# A nanobody against a Bacillales helix-turn-helix regulator

A tyrosine projects from one helix of this helix-turn-helix transcriptional regulator from Bacillales, and the starting nanobody gathers its side chains around it. All structures and changes in binding described here are computed, not measured.

Target sequence: MMNEYCDAVIKNSTRHLSPVVKKAVDYIHLHLDHSLSLNEIAAILHVNSSHLSRKFKQDMNMTIIDYINQRRVEEAKLYLQRGNISITEIAFMVGFNDLNYFTRVFKKFTSFTPSQYMKSEQDI

Starting nanobody: QVKLQESGGGLVQPGESLTLSCAVSVRINDYYFLGWYRQAPGKQREMVASIDSDGSPLYLDSVKGRFTVSRDNTKNTVKLQMNSLKPEDTAIYYCNAIDTSDAGGENYWGQGTQVTVSS

Numbering runs sequentially along each chain, without an antibody scheme. The tyrosine is target Y101, contacted by binder F33, I98 and T100. Nearby, the binder's CDR3 loop forms backbone hydrogen bonds with target loop residues L36 and N97, while CDR2 approaches target R104. Every mutation is made in the binder, on the current lead, which is initially the starting design.

## T100→I/A103→Q

Binder T100 rests on target Y101, while A103 bonds to the backbone of target L36 and nestles against I65 and I68. The variant is predicted to bind more weakly. It has no reliable pose, perhaps because glutamine crowds the alanine's niche, although either mutation could be responsible.

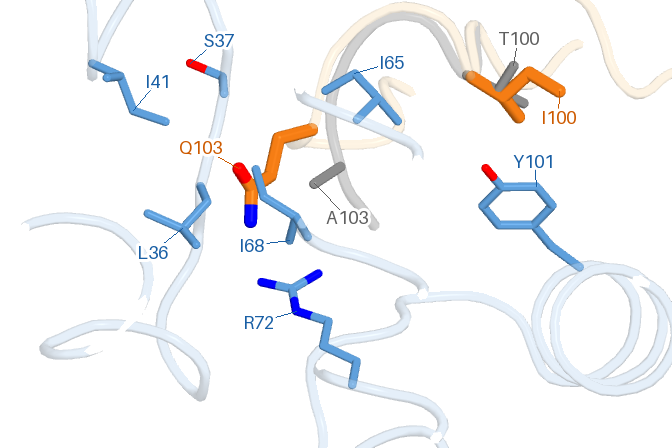
T100→I/A103→Q near target L36, I65, I68 and Y101, with old side chains gray, new ones orange and target residues blue. Only one of the repeated predictions is pictured each time, with dashes for its possible hydrogen bonds; a bond that most other predictions lack is treated as absent in the text.

## I98→R/G104→V

Binder I98 also lies against target Y101, and G104 makes a backbone hydrogen bond with target N97. The pair is expected to hurt, and its placement is uncertain. Arginine may put charge into a nonpolar contact, or valine may strain the loop.

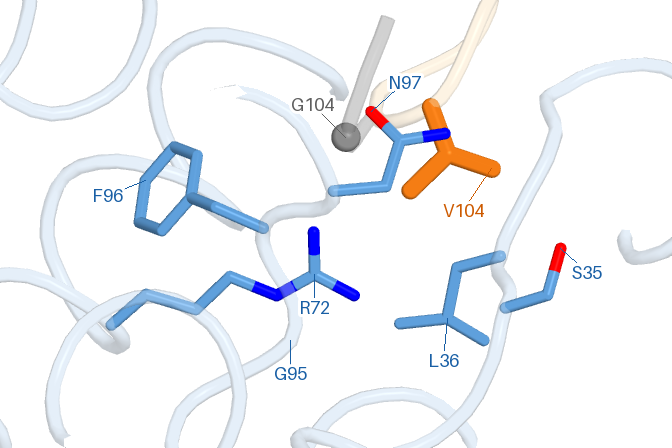
G104→V beside target L36, F96 and N97.

## G104→N

Here the glycine bonded to target N97 changes alone. The modelled interaction gets weaker, with no dependable pose. Asparagine can adopt some backbone angles typical of glycine, so the difficulty may be simple lack of room.

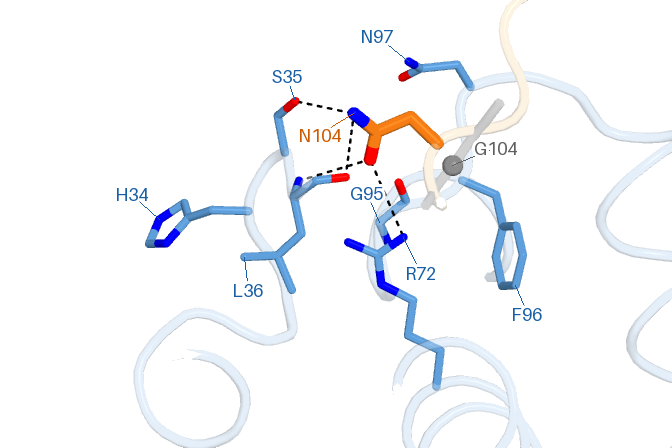
G104→N near target L36, R72 and N97.

## L58→D

Binder L58, in CDR2, only grazes target R104. Aspartate is predicted to be advantageous, and this variant becomes the current lead. The contact remains marginal, with no salt bridge, but a negative charge plausibly suits the arginine's surroundings better than leucine does.

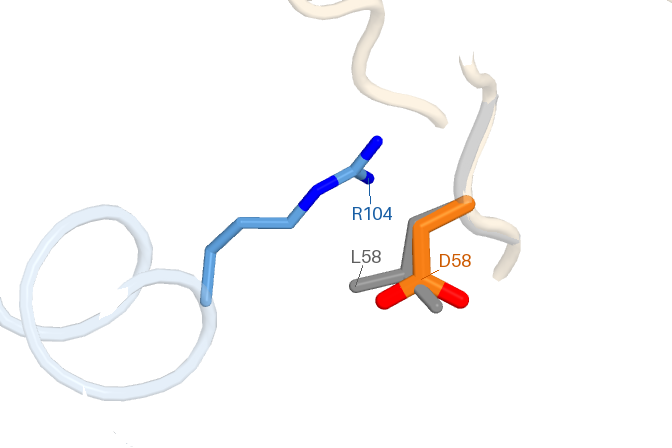
L58→D with target R104.

## G104→S

Serine adds only a small side chain to the glycine that pairs with target N97. The variant ranks worse. No clear binding geometry emerges, suggesting that even this addition crowds or strains the loop.

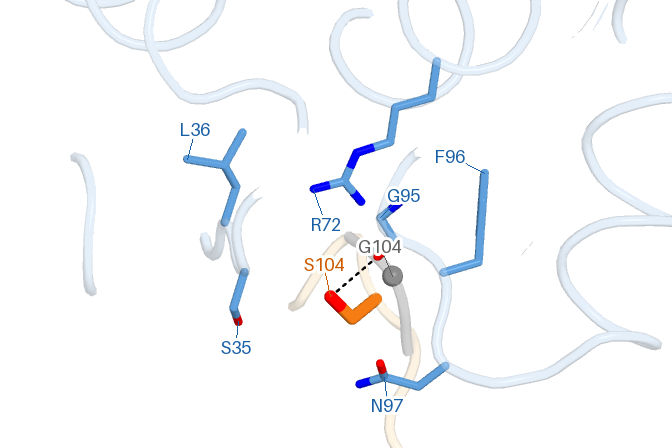
G104→S beside target G95, F96 and N97.

## G105→S/E106→L

The backbone of binder G105 hydrogen-bonds to target N97, whereas E106 has no persistent partner. Together the mutations are predicted to be damaging, and the pose is unresolved. Losing glycine's flexibility may disturb the bond, though the leucine's effect cannot be separated.

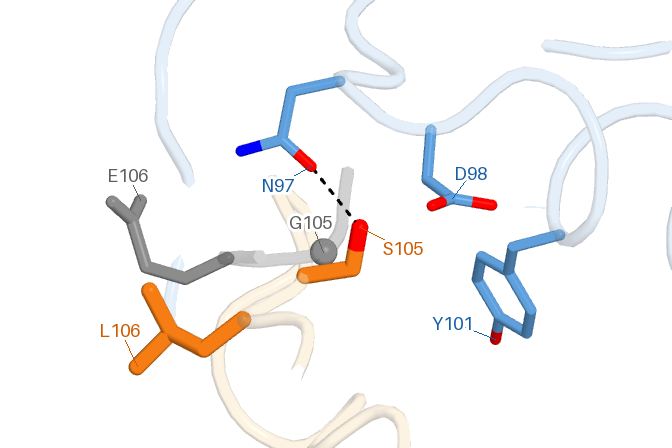
G105→S/E106→L near target N97, D98 and Y101.

## S56→K/D58→T

Binder S56 hydrogen-bonds through its backbone to target R104, which D58 brushes. This variant is predicted to bind more weakly. Its contacts cannot be assigned, but adding a positive charge and removing a negative one probably suits the arginine poorly.

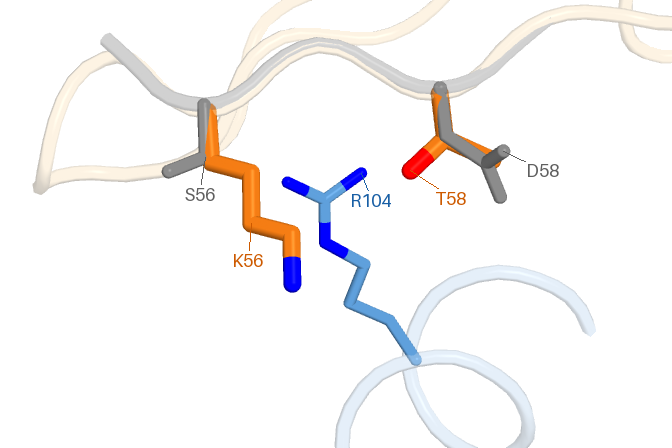
S56→K/D58→T with target R104.

## A103→M

In the current lead, binder A103 touches target I65 and I68, and its backbone bonds to target L36 and N69. Methionine ranks far worse, and the complex has no trustworthy pose. Because this mutation stands alone, it suggests that the niche cannot take a long side chain, even a nonpolar one.

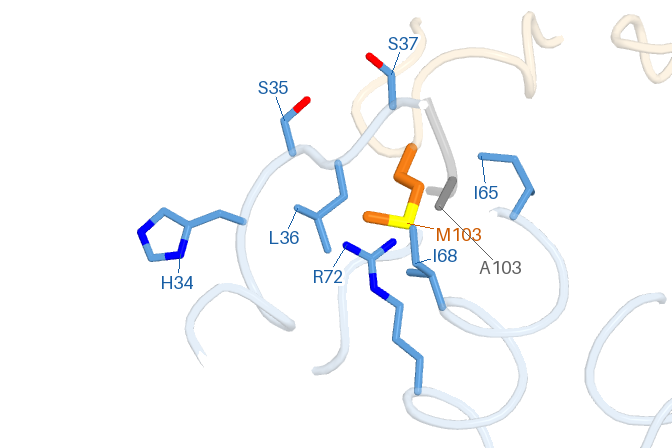
A103→M among target L36, I65, I68 and R72.

## T100→P/S101→D

Binder T100 contacts target Y101, and binder S101 pairs backbone to backbone with target L38. The modelled interaction gets weaker, leaving the arrangement uncertain. Proline could distort the loop, or aspartate could be unwelcome beside the leucine.

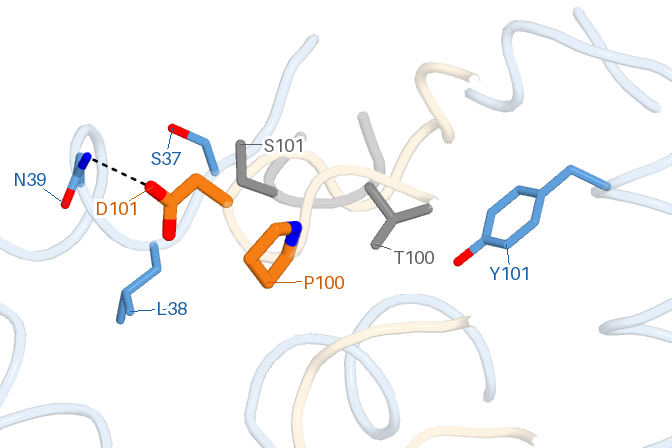
T100→P/S101→D near target L38, N39 and Y101.

## N107→D

Binder N107 hydrogen-bonds to target D98. The mutation is predicted to be severely damaging, and no convincing pose remains. Aspartate keeps asparagine's shape, so the likely cause is chemical: a hydrogen-bond donor gives way to a negative charge facing another.

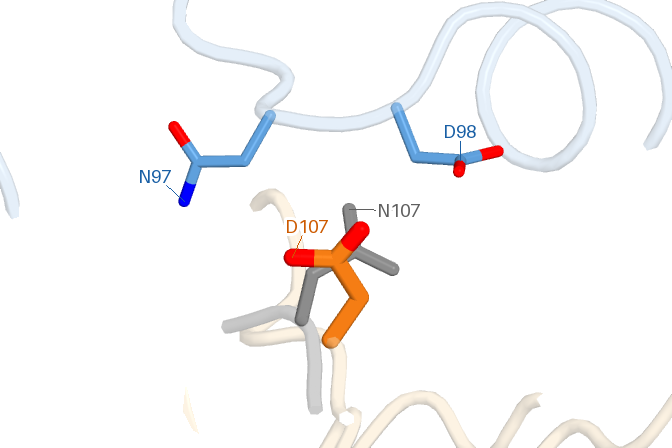
N107→D with target N97 and D98.

## S101→Y/D102→N

Binder S101 bonds to the backbone of target L38, while D102 hydrogen-bonds to target S35 and leans on S37. The pair is expected to hurt. N102 retains the aspartate's contacts, and the new tyrosine lies against target L38 and N39, hydrogen-bonding to the latter, but the backbone bond disappears. That loss, or the missing charge, may outweigh the added contact.

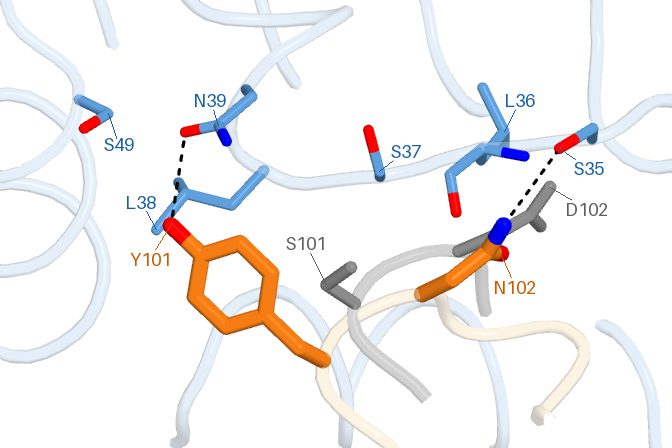
S101→Y/D102→N along target S35, S37, L38 and N39.

## A103→V/E106→Q

Binder A103 sits against target L36, I65, I68 and N69, while E106 lacks a steady contact. The variant ranks worse. Neither new residue holds on to the target, so the alanine's contacts are lost. As with glutamine and methionine at 103, excess bulk is a reasonable explanation.

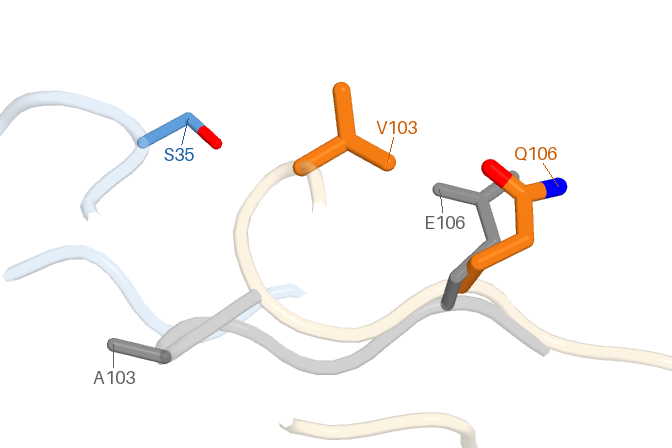
A103→V/E106→Q with target S35.

## G104→T

Threonine places a branched, polar side chain on the glycine bonded to target N97. The variant is predicted to bind more weakly and cannot be placed with confidence. Valine, asparagine, serine and threonine all point toward a need for glycine's small size or backbone freedom.

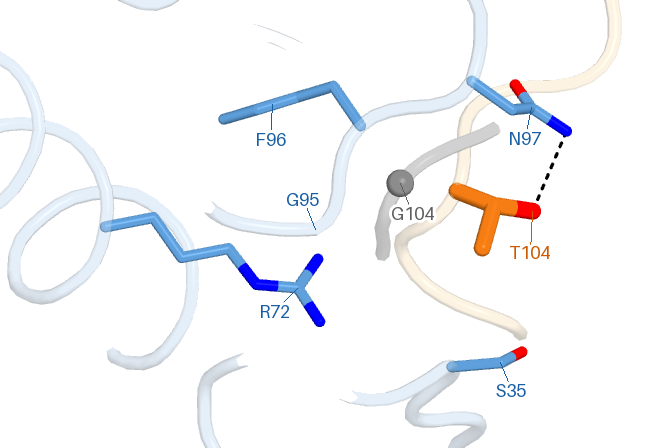
G104→T near target R72, F96 and N97.

## S50→Q/S101→A

Binder S50, in CDR2, scarcely reaches target R104, and S101 makes the backbone bond with target L38. The modelled interaction gets stronger, and both mutations join L58→D in the current lead. A101 preserves the bond, and Q50 still only skims the arginine. Elsewhere, binder D58 now lies against target R104 and forms a salt bridge with it, while binder D54 pairs with target K108. CDR2 may be better seated, but neither mutation can be credited individually.

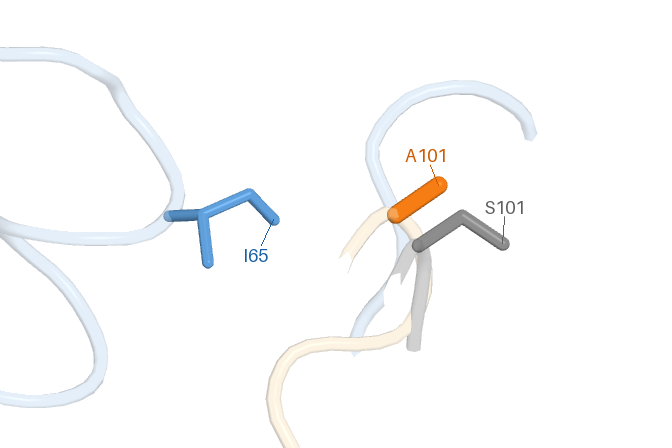
S101→A with target I65.

## Y31→F/E106→K

Binder Y31, in CDR1, rests on target L38 and I65 and hydrogen-bonds to target S53, while E106 has no lasting contact. The variant is predicted to bind much more tightly and becomes the current lead. Neither new side chain steadily touches the target. Instead, binder Y32 settles against target I65 and hydrogen-bonds to D66 and N69. Meanwhile binder D54 loses its salt bridge to target K108, D58 its packing on target R104, and A101 its bond to target L38. A rearrangement of CDR1 may underlie the gain, but the contacts do not reveal which mutation drives it.

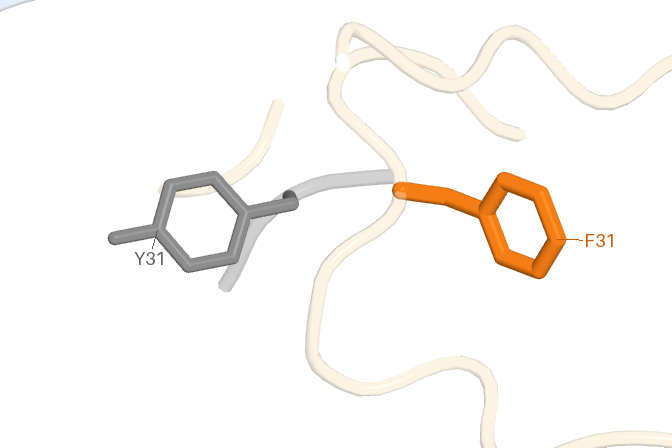
Y31→F, with no target residue close enough to be drawn.

## The resulting design

The best design carries Y31→F/S50→Q/L58→D/S101→A/E106→K. It ranks far better than the start, and its interface is predicted with confidence.

Final nanobody: QVKLQESGGGLVQPGESLTLSCAVSVRINDFYFLGWYRQAPGKQREMVAQIDSDGSPDYLDSVKGRFTVSRDNTKNTVKLQMNSLKPEDTAIYYCNAIDTADAGGKNYWGQGTQVTVSS

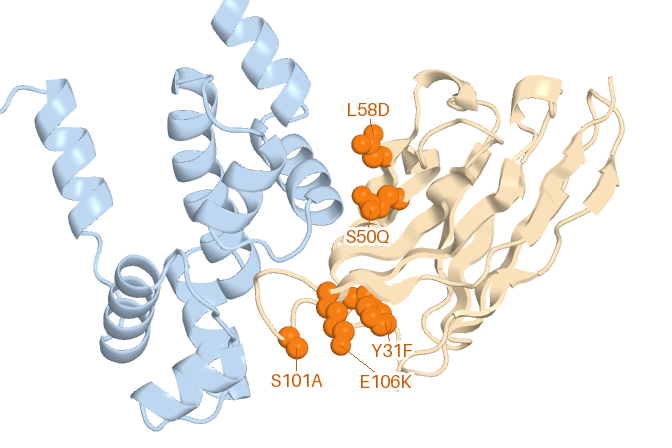
The final complex, with the target pale blue, the binder pale orange and side chains that differ from the start as orange spheres.

## What the target wants from a binder

The predictions favor aromatic and other nonpolar surfaces around target Y101 and I65. Binder Y32, F33, I98 and T100 surround the tyrosine, and Y32 and T100 also cover the isoleucine. Y32 adds hydrogen bonds to target D66, N69 and K108.

The target's basic patch suits acidic and polar partners. In the final model, binder D58 forms salt bridges with target R104 and K107, and D52 with target K108. Binder Q50 hydrogen-bonds to target R104, against which binder F33 and framework M47 also rest. Shifting CDR2 toward positive charge appears unfavorable, though this is tested only in a double mutation.

Along the target's loops, the predictions favor small residues that let the CDR3 backbone approach: binder A103 at target L36, and binder G104 and probably G105 at target N97. Polar side chains flank them, with binder D102 bonding to target S35, L36 and N97, and binder N107 to target D98. The clearest things to avoid are bulk at binder position 103, any side chain at 104, and a negative charge at 107.